Engineer: The target is large ribosomal subunit protein uL23 from a Planctomycetota bacterium, with this sequence: MNPYDIIRKPRISEKTVHLQNKFGQYTFEVHPSANKTQIKEAIKSLWKVDVLAVNTQNYDGKPRRMRNNKQPGVTASWKKAIVRLADGQKIEGI

The starting design is a 76-residue minibinder: SGDEAENARQLRAILRLLRRIRRLLERRDFPEEADIRDYVEDLRFYARQAKAENDSEDLRIARNSARRLLRRLQNQ

Backbone model:
Amino acid sequence: MNPYDIIRKPRISEKTVHLQNKFGQYTFEVHPSANKTQIKEAIKSLWKVDVLAVNTQNYDGKPRRMRNNKQPGVTASWKKAIVRLADGQKIEGI
Amino acid sequence: SGDEAENARQLRAILRLLRRIRRLLERRDFPEEADIRDYVEDLRFYARQAKAENDSEDLRIARNSARRLLRRLQNQ
Repeated sequence: MNPYDIIRKPRISEKTVHLQNKFGQYTFEVHPSANKTQIKEAIKSLWKVDVLAVNTQNYDGKPRRMRNNKQPGVTASWKKAIVRLADGQKIEGI
Repeated sequence: SGDEAENARQLRAILRLLRRIRRLLERRDFPEEADIRDYVEDLRFYARQAKAENDSEDLRIARNSARRLLRRLQNQ
């Protein structure tokens, strides 16, 4: 998998912005098959930063609101990655 | 060899910095104490892994990060 297949999108909230600014802690949605090593290397490749830690959490899909056909669906599973950067380093444009 | 001894000294220096941070947390009230403790644990694990892999560059990164964190807390 290339880095853009692994790192799907940042997860942004008031809490995550605070953790980014104060503690170099970033939260991403990542490919569910990606392991910690792949995530670490993808982040280093994309942003040229030193990654101190990667922790992951798996999330099950949620029921989807259906377009008017009454068939319930489940959203795809996804994985959250919590990434710690070396102090003084940042990922810009998140 | 010399590299192993130097890396062991660097790990010990890092662990001393992290202990200073923990003692500071015991003496003062930091509203973000849990987040600081999470960062300290991440640094400790990273430094121990860098020592086990004999990675002097990663030890230097860990030491610099621990020093910066300590300075930041002392300046609050």

Where do they meet?

Analyst: The target's site includes H18, K22 and F23 in a helix, L52, A53, R84 and L85 in strands, and D50, A86 and D87 in loops. The binder faces it with helices 2 and 3 and the loop residue E32. All structures and outcomes here are computed predictions, with no experimental check.

Engineer: For the first step, does R72S improve or worsen binding?

Analyst: It worsens predicted binding, so the start remains the running best. R72, on binder helix 3, hydrogen-bonds to the backbone of target K22 and forms a salt bridge with target D87. Serine is uncharged and probably too short to reach either, though the variant has no reliable pose to inspect.

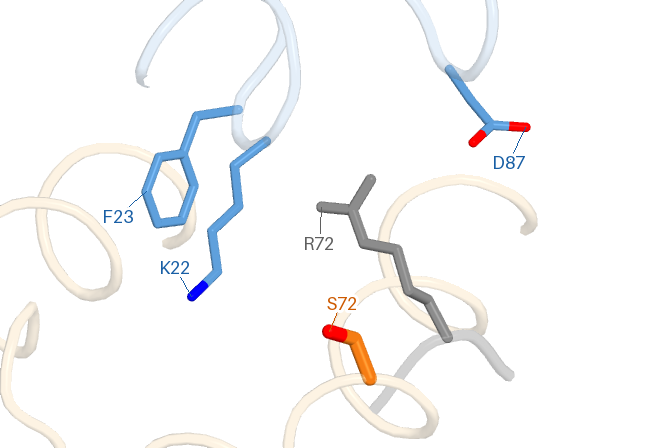
R72S is shown near target K22, F23 and D87, with the old side chain gray, the new one orange and target residues blue. Each close-up shows one of several predicted models, with close polar atoms joined by dashes; the text follows the consensus of the predictions, so the two can differ.

Engineer: Should Y39E be avoided?

Analyst: Yes, predicted binding drops. Y39, on binder helix 2, rests against target F23, L52 and R84 and hydrogen-bonds to the backbone of L85 and D87. The variant cannot be placed with confidence. Glutamate removes the ring and may bring a negative charge too close to target D87.

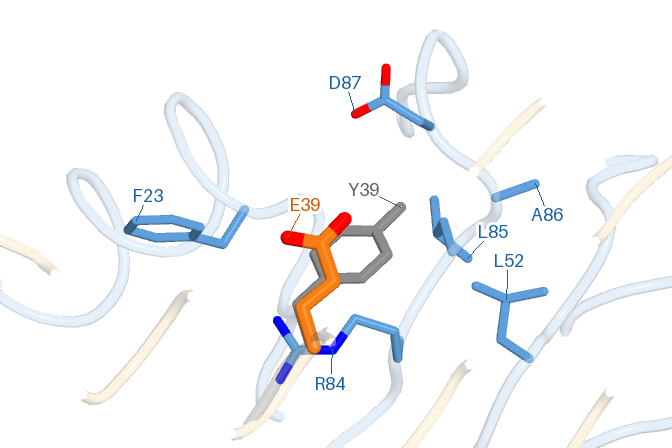
Y39E is laid onto the earlier design's pose, near target F23, L52, R84 and D87.

Engineer: Does the D35E variant bind more tightly than the running best?

Analyst: Yes, it is predicted to bind more tightly and becomes the running best. Both acids at this helix 2 position lie against target F23. Glutamate's extra methylene may fit the ring better while keeping the charge, but that is an inference, since the contact partner is unchanged.

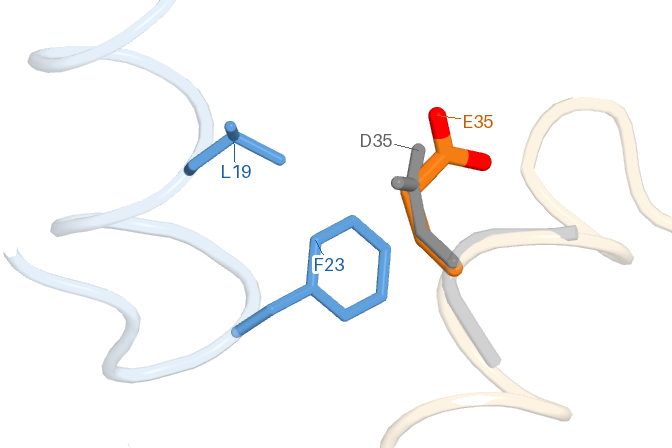
D35E is shown beside target L19 and F23.

Engineer: Does R68T disrupt the binder's association with the target?

Analyst: Yes, the modelled association weakens, and arginine stays. In the running best, R68 on helix 3 lies against target D87, forms a salt bridge with it and hydrogen-bonds to its backbone. Threonine still touches and hydrogen-bonds to D87, but the salt bridge goes. Binder Y39 also loses its contact with target F23 and its backbone bonds to L85 and D87, so the cost may be partly indirect.

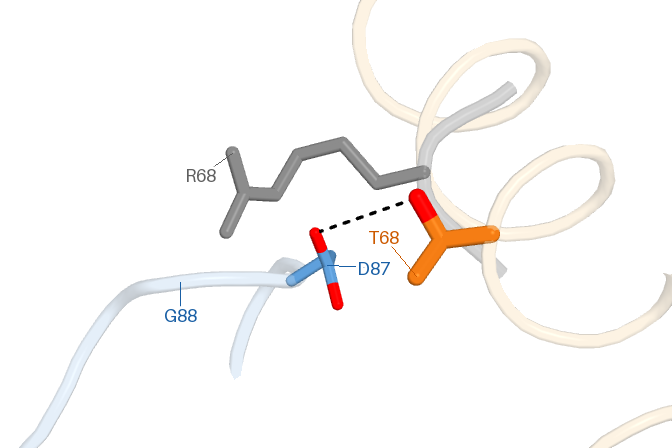
R68T is shown beside target D87 and G88.

Engineer: Would S65K likely compromise the binder's hold?

Analyst: Yes, the predicted hold is far weaker. S65, on binder helix 3, hydrogen-bonds to the backbone of target D87. No dependable pose emerges with lysine. Serine's short reach suggests that the helix sits close to the target loop, leaving little room for a long, charged side chain.

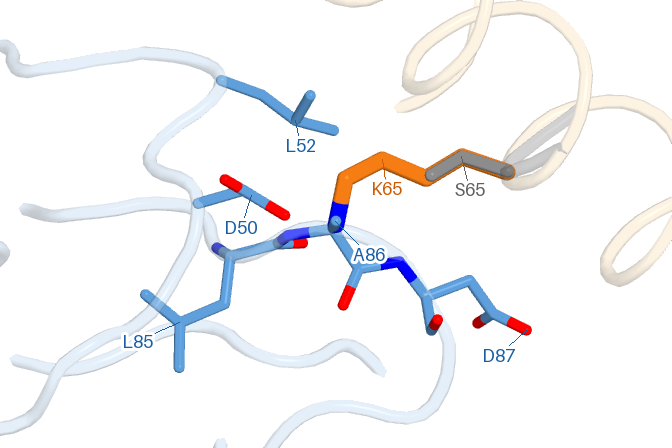
S65K is laid onto the earlier design's pose, near target D50, L52, A86 and D87.

Engineer: With E35 now in place, does the Y39E variant retain less affinity than the running best?

Analyst: Yes, it is predicted to retain far less. Tyrosine's contacts with target F23, L52 and R84 and the backbone of L85 and D87 again give way to an uncertain pose. E35 apparently cannot make up for replacing the ring with an acid.

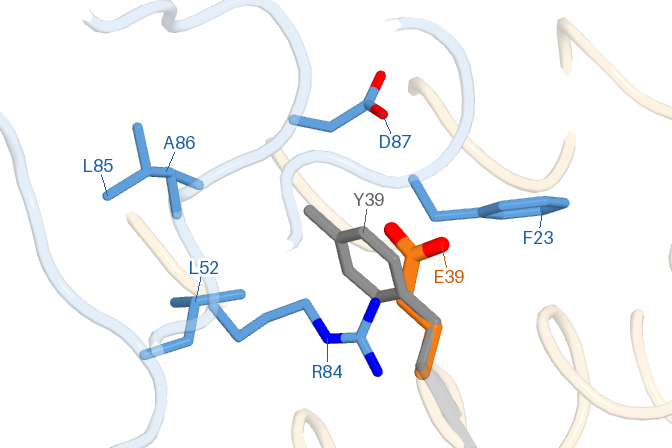
Y39E is overlaid on the earlier design's pose, among target F23, L52, R84, L85 and D87.

Engineer: Can you tell me whether Y39P improves or worsens binding?

Analyst: It greatly worsens predicted binding, and the binder has no convincing placement. Proline has neither tyrosine's reach across target F23, L52 and R84 nor a hydroxyl for the target backbone. It also lacks a backbone amide hydrogen, so it may distort binder helix 2.

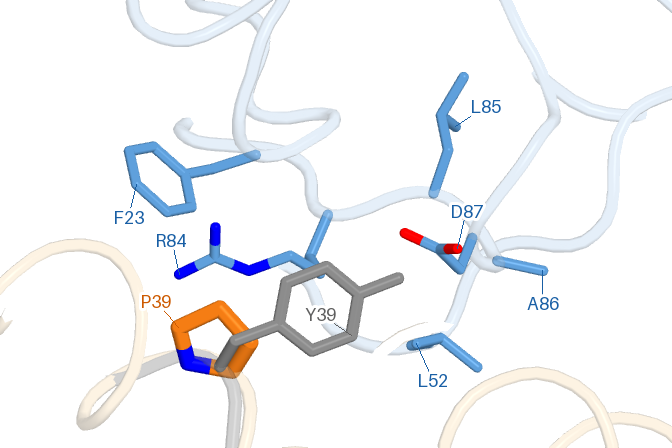
Y39P is laid onto the earlier design's pose, near target F23, L52, R84 and D87.

Engineer: Should D42L be avoided?

Analyst: Yes, computed binding drops sharply. D42, on binder helix 2, touches target A53 and forms a salt bridge with R84. With leucine the pose is unresolved. A hydrocarbon side chain cannot pair with arginine's charge, which suggests that the salt bridge matters more here than added nonpolar surface.

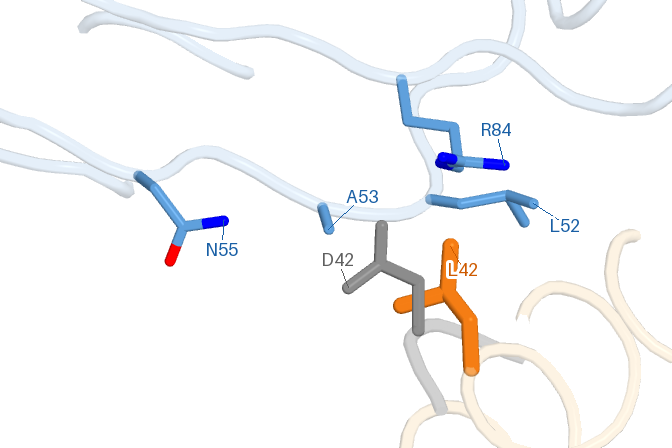
D42L is shown with target L52, A53, N55 and R84.

Engineer: Does the Y39H+R68H variant bind more tightly than the running best?

Analyst: No, about as tightly in the prediction, so neither substitution is kept. Binder H39 lies against target R84 and hydrogen-bonds to R84 and D87, giving up tyrosine's contacts with F23, L52 and L85. Binder H68 touches target D87 without arginine's salt bridge or hydrogen bond. Elsewhere, binder S65 gains packing against target D87, while binder I36 leaves target F23. A ring that can hydrogen-bond may partly stand in for tyrosine, but this step cannot separate the two histidines' effects.

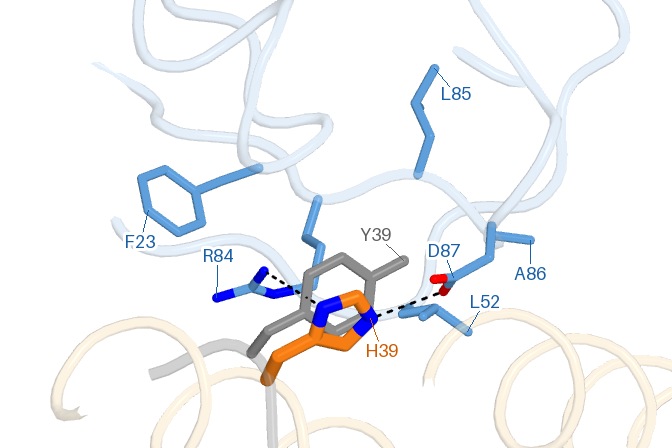
Y39H is shown among target F23, L52, R84 and D87.

Engineer: Does E35D+Y39M disrupt the association?

Analyst: Yes, the modelled association is severely disrupted, with no trustworthy pose. E35D restores the less favored acid beside target F23. Methionine is hydrophobic, but lacks the ring and hydroxyl that tyrosine presents to the target. Both substitutions may contribute, in unknown shares.

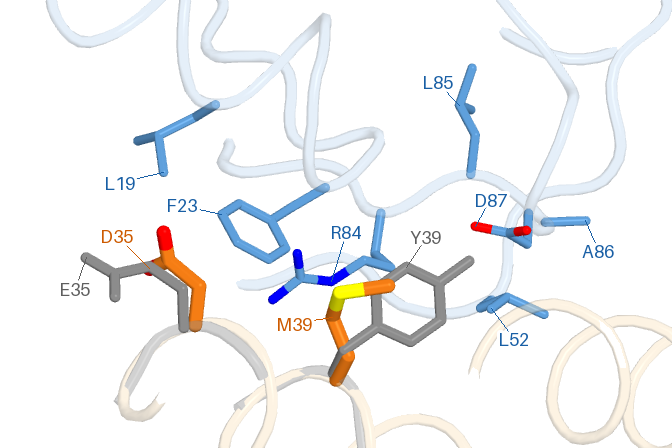
E35D+Y39M is laid onto the earlier design's pose, near target L19, F23, L52, R84 and D87.

Engineer: Would R68A likely compromise the hold?

Analyst: Unlikely; the hold is expected to tighten, and R68A joins D35E in the running best. Alanine still touches target D87, without arginine's salt bridge or backbone hydrogen bond. Binder Y39 also loses contact with target F23 and L52 and its bond to the L85 backbone. These losses don't explain the gain. Alanine favors helices whereas branched threonine does so poorly, which might account for their opposite outcomes.

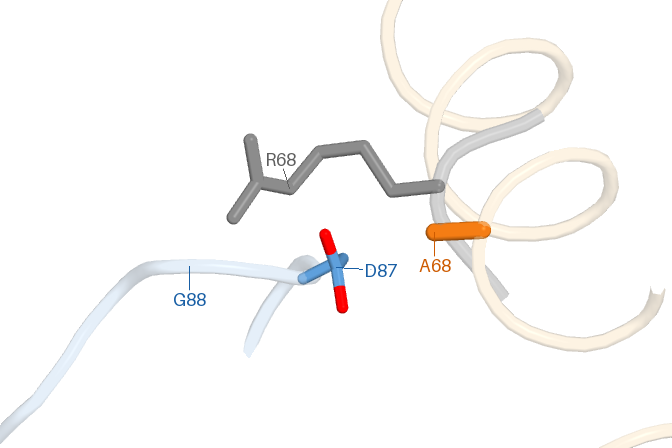
R68A is shown beside target D87 and G88.

Engineer: Does the L43I+L69F variant retain less affinity than the running best?

Analyst: No, its predicted affinity is higher, and both substitutions carry forward. On binder helix 2, L43 rests against target L52, which isoleucine only grazes. On helix 3, L69 has no consistent target contact, while phenylalanine reaches target F23. Binder Y39 also gains contact with F23 and hydrogen bonds to the backbone of target L85 and D87. The new aromatic pairing is a plausible cause, but neither substitution is tested alone.

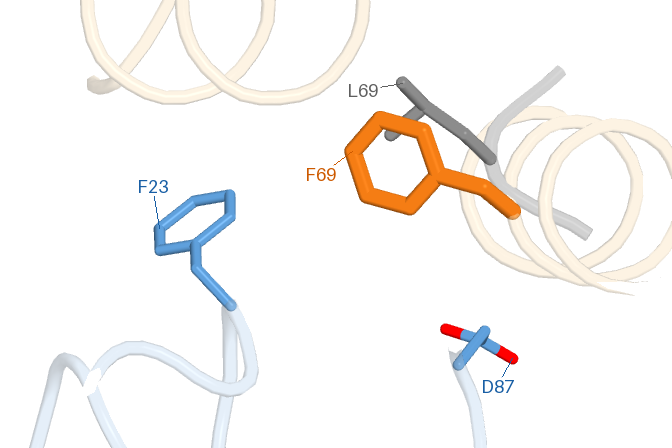
L69F is shown with target F23 and D87.

Engineer: Does Y39K improve or worsen binding?

Analyst: It worsens predicted binding by a wide margin. In the running best, Y39 touches target F23, L52, R84 and D87 and bonds to the backbone of L85 and D87. The lysine variant has no reliable placement. Its flexible chain probably replaces a flat ring poorly, and its charge may repel target R84.

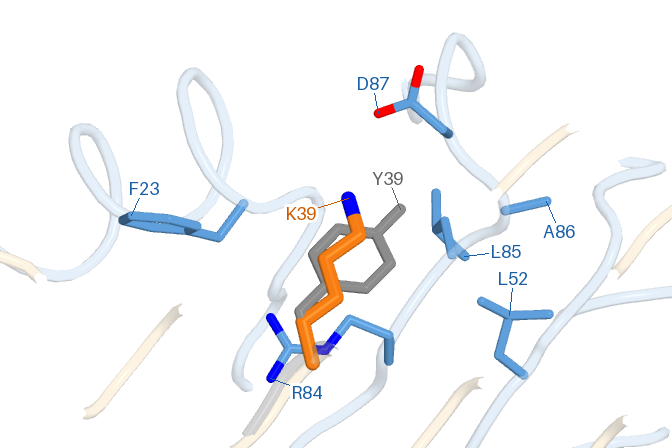
Y39K is laid onto the earlier design's pose, near target F23, L52, R84 and D87.

Engineer: Should Y39Q be avoided?

Analyst: Yes, predicted binding falls steeply, and the pose is again uncertain. Glutamine is neutral and can hydrogen-bond, but offers no aromatic face to target F23, L52 and R84. Unwanted charge therefore seems insufficient to explain the losses at this position, and ring shape probably matters too.

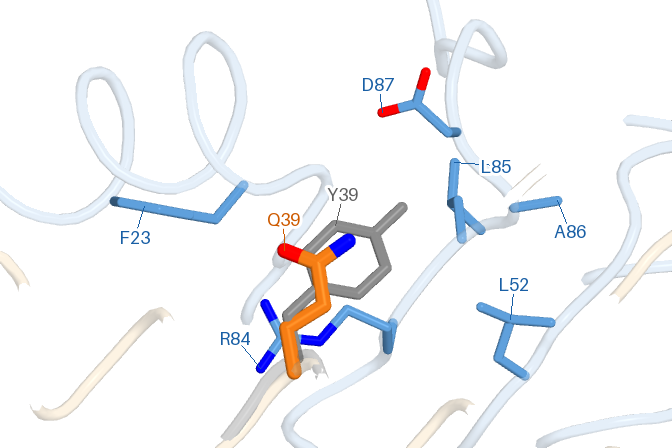
Y39Q is overlaid on the earlier design's pose, among target F23, L52, R84, L85 and D87.

Engineer: Does the N54S+S65A variant bind more tightly than the running best?

Analyst: No, it is modelled to bind less tightly, so both are dropped. Binder position 54 lies in a loop and makes no lasting target contact with either side chain. Binder A65 touches target A86 but gives up serine's hydrogen bond to the D87 backbone. That lost bond is the likelier cause, although an effect of N54S on the loop cannot be excluded.

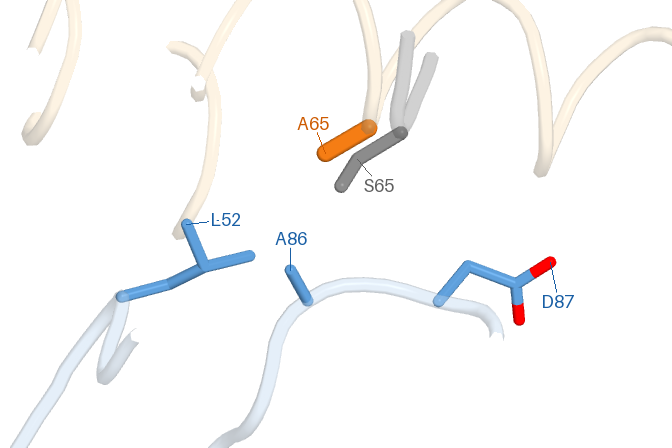
S65A is shown with target L52, A86 and D87.

Engineer: Does S65L disrupt the association?

Analyst: Yes, the predicted association is much weaker, and no clear pose remains. Leucine's side chain cannot make serine's hydrogen bond to the backbone of target D87. Both leucine and lysine cost more than the step containing alanine, which suggests crowding on top of the missing hydroxyl.

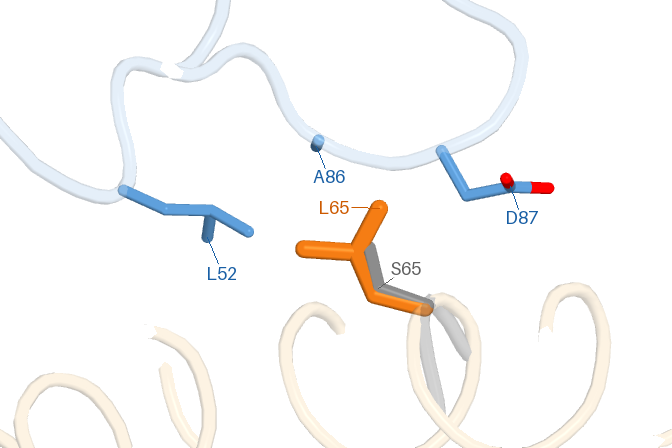
S65L is laid onto the earlier design's pose, near target L52, A86 and D87.

Engineer: Which design is best overall?

Analyst: The one carrying D35E+L43I+R68A+L69F. It is predicted to bind far better than the start, with a confidently modelled interface. Its sequence is: SGDEAENARQLRAILRLLRRIRRLLERRDFPEEAEIRDYVEDIRFYARQAKAENDSEDLRIARNSARAFLRRLQNQ

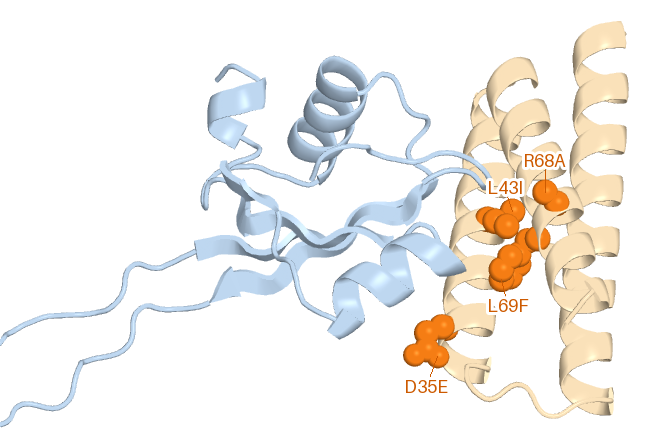
The whole final complex shows the target in pale blue and the binder in pale orange, with side chains that differ from the start as orange spheres.

Engineer: What does this target want from a binder?

Analyst: The predictions favor tyrosine at binder position 39, with its ring against target F23, L52 and R84 and hydrogen bonds to the backbone of L85 and D87. They also favor an acid at binder 42 for target R84, a small hydroxyl side chain at 65 for the target D87 backbone, and arginine at 72 for D87's charge and the K22 backbone. At binder 68, alanine is preferred even over a salt-bridging arginine.

Around target F23, the favored design gathers binder E32, E35, I36 and F69, though F69 is assessed only together with I43. Binder E32 also engages target H18 and K22, binder Y46 meets target L52, and binder I61 meets target D50, but no step tests those positions or I36.

The predictions argue against glutamate, lysine, glutamine or proline at binder 39, leucine at 42, bulky side chains at 65, threonine at 68 and serine at 72.